User: How does this antibody Fv sit on its target, the cellobiose-specific IIB component of a Bacillota PTS system?

Target: MKILLVCAAGMSTSLVAESMQDALSEAEKDWVISAEPSEQFHEVVSEYDVVLLGPQVRFKKDEFQEIAGVNIPVAVINTMDYGRCRGDHILQAAKELYKNKALGART

Starting design: VH: QVQLVQSGPEVKKPGASVKVSCKASGYTFTDYDLSWVRQAPGQGLEWLGWISPEDGDTNYAQKFQGRVTMTTDTSTSTASMELRSLRSDDTAVYYCARDANDSDDDDDDDDDDDIAPWGQGTLVTVSS VL: DIQMTQSPVSLSASVGDRVTITCRASQSNVLALNWYQQKPGRAPKLLIYYFDILPTGGPSRFSGRGSETEFSLTISSLQPEDFATYYCQQSNRYSSTFGQGTKLEIK

Advisor: All structures and outcomes here are computed, not measured. Numbering is sequential along each chain; binder residues carry VH or VL, and unlabelled residues are the target's.

VH Asp33, VH Glu54 and VH Asp99 form salt bridges with the Arg84 and Arg86 patch, while VH Trp50 lies against Arg84. VL Tyr50 nestles among Pro55, Gln56, Thr79 and Tyr82, and VL Asp52 pairs with Arg58. Each trial is compared with the parent, the best design so far.

User: What comes of phenylalanine in place of VH Trp50, isoleucine in place of both VL Tyr49 and VL Phe51, and asparagine in place of VL Arg93?

Advisor: The originals touch Arg84, Thr79, Gln56 and Cys85, respectively. The result is a predicted loss. No reliable pose emerges, so blaming the smaller side chains is only a guess.

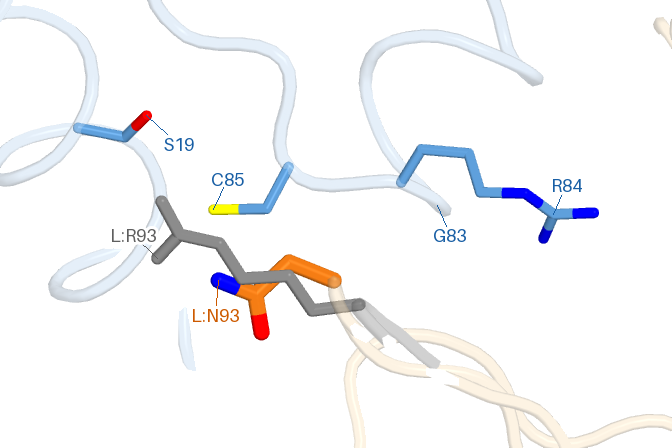
Asparagine (orange) in place of VL Arg93 (gray), with target Ser19, Arg84 and Cys85 in blue. Each close-up shows one of several predicted models, with close polar atoms joined by dashes; the description keeps to bonds found in a majority of the models.

User: And lysine in place of VH Glu54, with tyrosine in place of VL Phe51?

Advisor: The glutamate pairs with Arg86 and hydrogen-bonds to His89; the phenylalanine meets Gln56. The prediction hardly moves, so the parent stays. Lysine only grazes His89, while tyrosine adds Met11, perhaps offsetting the missing salt bridge.

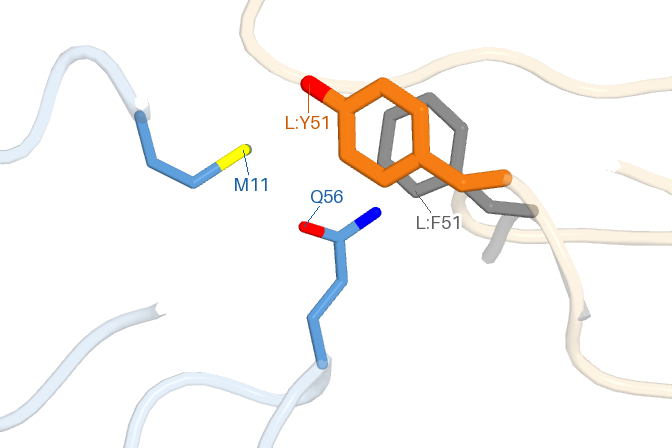
Tyrosine in place of VL Phe51, with Met11 and Gln56.

User: What about lysine in place of VH Asp31 and glutamate in place of VH Asp99?

Advisor: The first has no lasting contact; the second touches Met80 and pairs with Arg84. A predicted gain makes this the parent. Lysine brushes Met80, glutamate adds packing against Arg84, and VH Asn101 gains hydrogen bonds to Asn78 and the Met80 backbone. The longer acid may fit better, though neither swap is tested alone.

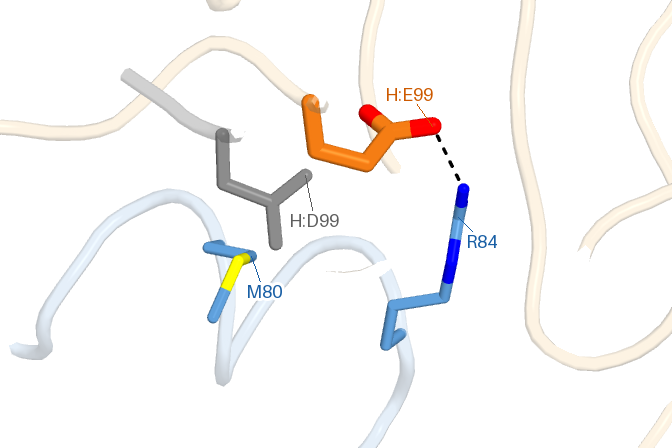
Glutamate in place of VH Asp99, with Met80 and Arg84.

User: How about aspartate in place of VH Ser52, with tyrosine in place of VL Phe51?

Advisor: The serine skims Arg86, and the phenylalanine rests on Gln56. This trial gives a predicted loss. Aspartate pairs with Arg86 and tyrosine keeps Gln56, but VH Glu54 loses its His89 hydrogen bond and VL Tyr50 trades Tyr82 for other contacts. Those shifts may outweigh the new salt bridge.

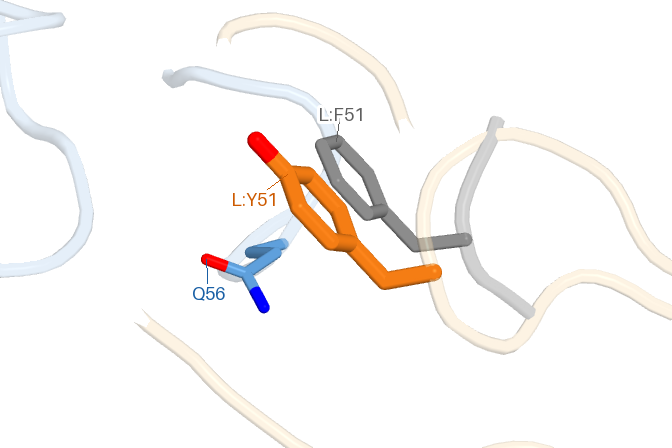
Tyrosine in place of VL Phe51, with Gln56.

User: Tryptophan in place of VH Ser35, and glutamine in place of VH Asp102?

Advisor: The serine grazes Arg84; the aspartate hydrogen-bonds to Thr79. Predicted binding is about level, and neither swap is kept. Tryptophan finds no steady partner, while glutamine holds Thr79 through its backbone, suggesting that this link needs no acid.

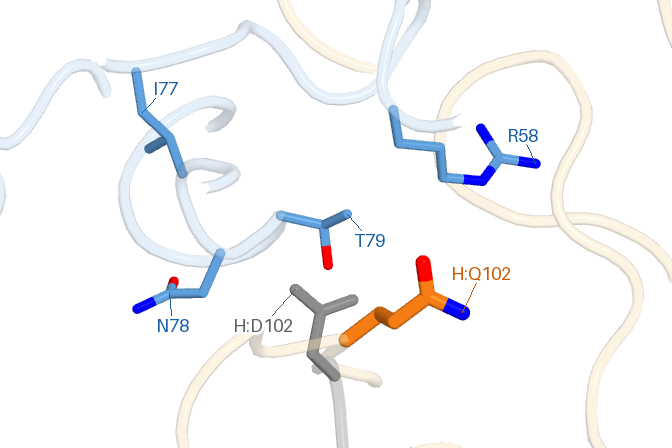
Glutamine in place of VH Asp102, with Arg58, Asn78 and Thr79.

User: What follows from alanine in place of VH Asp57, lysine in place of VH Thr58, and tyrosine in place of both VH Asp102 and VL Phe51?

Advisor: The first two lack stable contacts; the others engage Thr79 and Gln56, respectively. Together they bring a predicted gain, and all four carry forward. VH Tyr102 keeps backbone bonds to Thr79 and lies against Arg58, alanine brushes Arg86, lysine stays free, and VL Tyr51 retains Gln56. An aromatic face suits arginine and may help, but its share is unresolved.

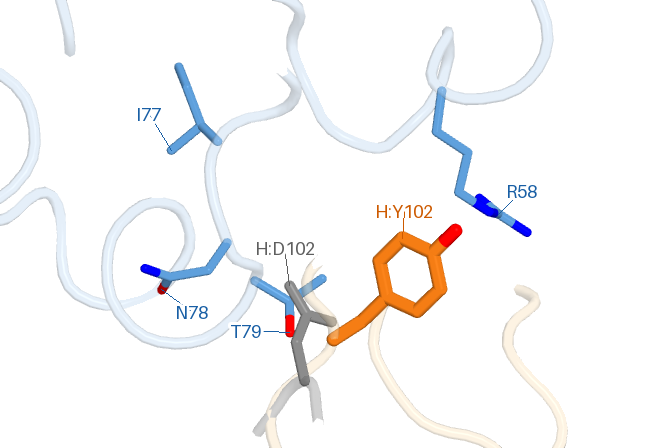
Tyrosine in place of VH Asp102, with Arg58, Asn78 and Thr79.

User: And asparagine in place of VH Ser103, with threonine in place of VL Ser91?

Advisor: The former lightly touches Asn78, the latter Gly83 and Arg84. Little changes in the prediction, so the parent stands. Asparagine settles against Asn78 and threonine skims Gly83, apparently adding little overall.

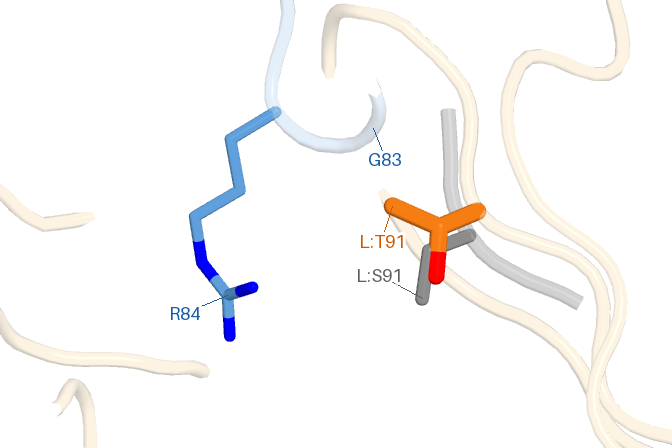
Threonine in place of VL Ser91, with Gly83 and Arg84.

User: What of aspartate in place of VH Ser52, with serine in place of VL Asn92?

Advisor: VH Ser52 grazes Arg86, and VL Asn92 grazes Gly83 and Arg84. The pair yields a predicted gain and becomes the parent. Aspartate bridges to Arg86 and serine brushes Gly83, while VL Arg93 pairs with Glu18, VL Asn29 reaches Leu15 and VL Tyr50 meets Gln56. The same aspartate featured in an earlier loss, so the benefit may come from the serine or depend on the surrounding residues.

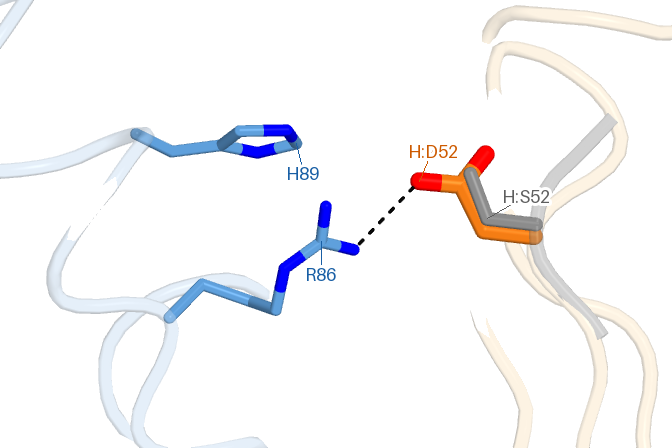
Aspartate in place of VH Ser52, with Arg86 and His89.

User: Glycine in place of VH Asp104, and leucine in place of VL Ile53?

Advisor: The aspartate pairs with Lys61 and hydrogen-bonds to the Val76 backbone; the isoleucine touches Arg58. It is roughly a predicted tie, leaving the parent in place. Leucine keeps Arg58, but glycine holds nothing. The contacts do not explain why that costs so little.

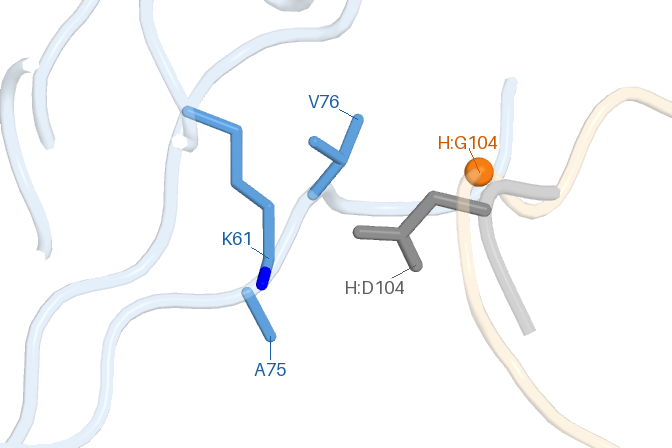
Glycine in place of VH Asp104, with Lys61 and Val76.

User: How does glutamate in place of VH Asp52 fare with serine in place of VL Tyr51?

Advisor: The aspartate pairs with Arg86, and the tyrosine covers Gln56. A large predicted loss follows. Glutamate keeps the salt bridge, but serine scarcely reaches Gln56. Bonds from VH Ser35 to Arg84, VH Asp55 to Arg86 and VL Arg93 to Glu18 disappear. The longer acid, the missing ring or both could be responsible.

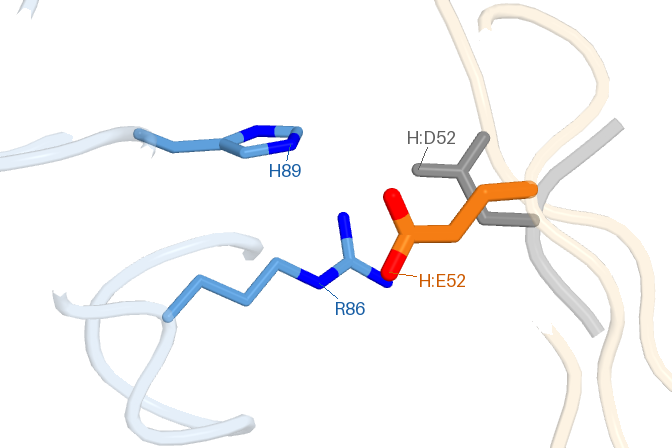
Glutamate in place of VH Asp52, with Arg86 and His89.

User: And glutamate in place of VH Asp33, with phenylalanine in place of VL Leu31?

Advisor: The aspartate touches Met80 and pairs with Arg84; the leucine sits on Gly83 and Cys85. This comes out as a predicted loss. Glutamate keeps its partners but approaches Asp81, while phenylalanine spreads onto Ser12, Leu15 and Val16. Charge repulsion or crowding may outweigh the extra contact.

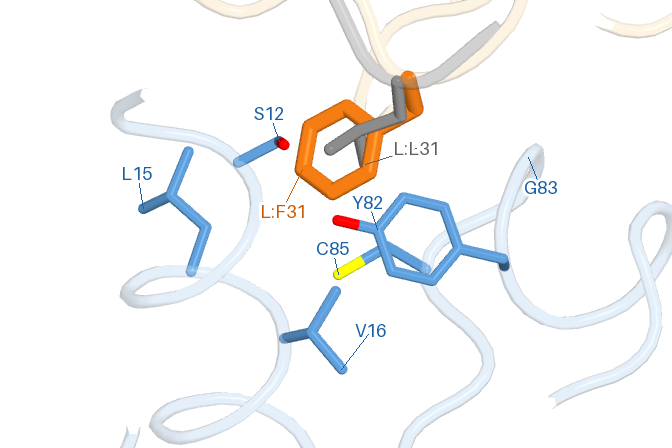
Phenylalanine in place of VL Leu31, with Ser12, Leu15, Val16 and Cys85.

User: What about serine in place of VH Glu54, valine in place of VH Tyr102, glycine in place of VL Ala32 and leucine in place of VL Ile53?

Advisor: The glutamate skims His89 and the alanine Gly83; tyrosine and isoleucine both touch Arg58, with tyrosine also holding Thr79. The set produces a predicted loss. Serine and glycine lose contact, leucine keeps Arg58, and valine retains only the backbone bonds to Thr79. Removing the ring is one plausible cause.

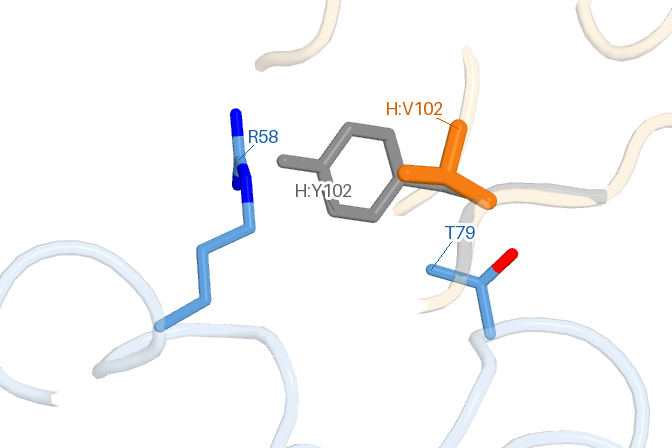
Valine in place of VH Tyr102, with Arg58 and Thr79.

User: Arginine in place of VH Lys31, and lysine in place of VL Asn29?

Advisor: VH Lys31 brushes Met80, and VL Asn29 leans on Leu15. Predicted binding is essentially unchanged, and the parent remains. Both contacts persist, suggesting some tolerance at these positions.

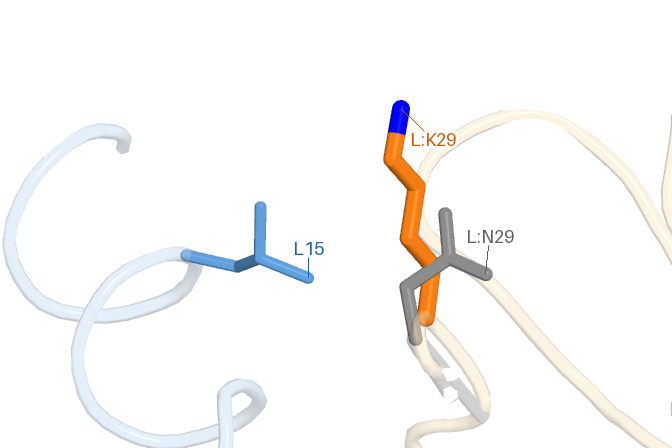
Lysine in place of VL Asn29, with Leu15.

User: What does glycine in place of VH Ala57 do with threonine in place of VL Ser91?

Advisor: The alanine just reaches Arg86, and the serine just reaches Gly83 and Arg84. The outcome is a predicted loss. Threonine keeps those light contacts, glycine has none, and Arg86 switches from VH Asp55 to VH Asp33. Since threonine appeared in a level trial, glycine loosening its loop is a tentative explanation.

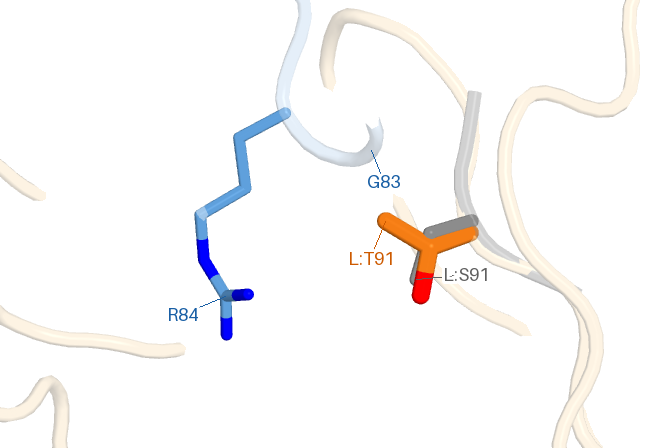
Threonine in place of VL Ser91, with Gly83 and Arg84.

User: And glutamate in place of VH Asp52, with lysine in place of VL Tyr51?

Advisor: In the parent, these engage Arg86 and Gln56, respectively. The predicted loss is large. Glutamate still pairs with Arg86, lysine hardly meets Gln56, and VH Ser35 and VH Asp55 again lose their arginine bonds. That repetition suggests the longer acid disturbs its neighbours, but both trials also remove the ring.

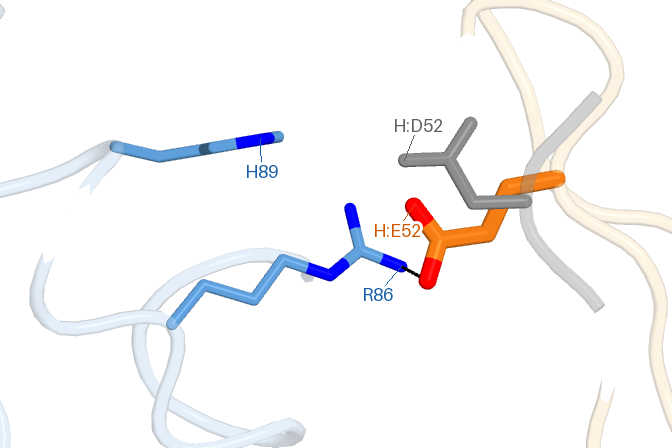
Glutamate in place of VH Asp52, with Arg86 and His89.

User: How about threonine in place of VH Asn101 and valine in place of VH Tyr102?

Advisor: The asparagine rests against Asn78 and Met80 and hydrogen-bonds to Thr79 and Met80; the tyrosine lies on Arg58 and Thr79. These swaps bring a predicted loss. Threonine bonds to Asn78, Thr79 and Met80, and valine keeps the backbone links, but both positions lose their packing. Hydrogen bonds alone seem insufficient here.

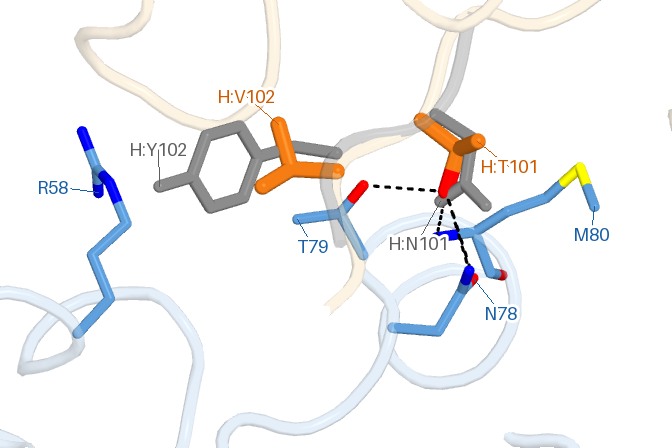
Threonine in place of VH Asn101 and valine in place of VH Tyr102, with Arg58, Asn78, Thr79 and Met80.

User: Which design comes out best?

Advisor: The parent formed when VH Asp52 and VL Ser92 enter, a large predicted gain over the start. It also carries VH Lys31, VH Ala57, VH Lys58, VH Glu99, VH Tyr102 and VL Tyr51.

Final design: VH: QVQLVQSGPEVKKPGASVKVSCKASGYTFTKYDLSWVRQAPGQGLEWLGWIDPEDGAKNYAQKFQGRVTMTTDTSTSTASMELRSLRSDDTAVYYCAREANYSDDDDDDDDDDDIAPWGQGTLVTVSS VL: DIQMTQSPVSLSASVGDRVTITCRASQSNVLALNWYQQKPGRAPKLLIYYYDILPTGGPSRFSGRGSETEFSLTISSLQPEDFATYYCQQSSRYSSTFGQGTKLEIK

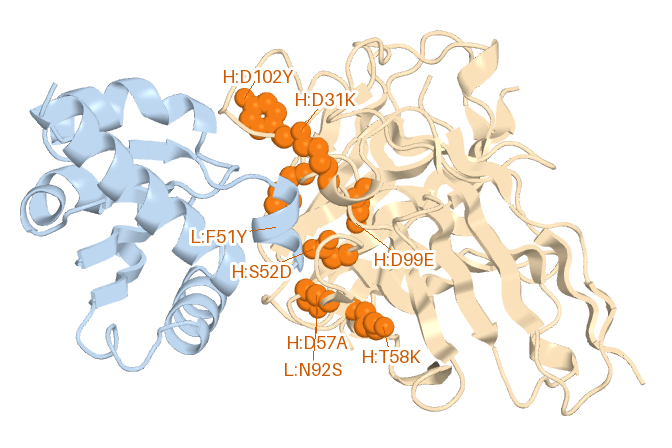
The final complex, with the target pale blue, the binder pale orange and side chains that differ from the start as orange spheres.

User: What does this target want from a binder?

Advisor: The predictions favor acids of suitable length around its arginines: VH Asp33 and VH Glu99 at Arg84, supported by VH Trp50, and VH Asp52 and VH Asp55 at Arg86. Along Asn78 to Met80, they favor hydrogen bonds combined with packing, as VH Asn101 and VH Tyr102 supply, the latter also reaching Arg58. The favored design keeps the rings of VL Tyr50 and VL Tyr51 at Gln56, a modest hydrophobe in VL Leu31, and positive VL Arg93 facing Glu18 and Asp22.

They disfavor combinations that shrink interface aromatics or lengthen VH Asp33, and above all lengthening VH Asp52 while removing the VL Tyr51 ring. Extra contact alone does not ensure a predicted gain, and because the swaps come in groups, each single-position preference remains an inference.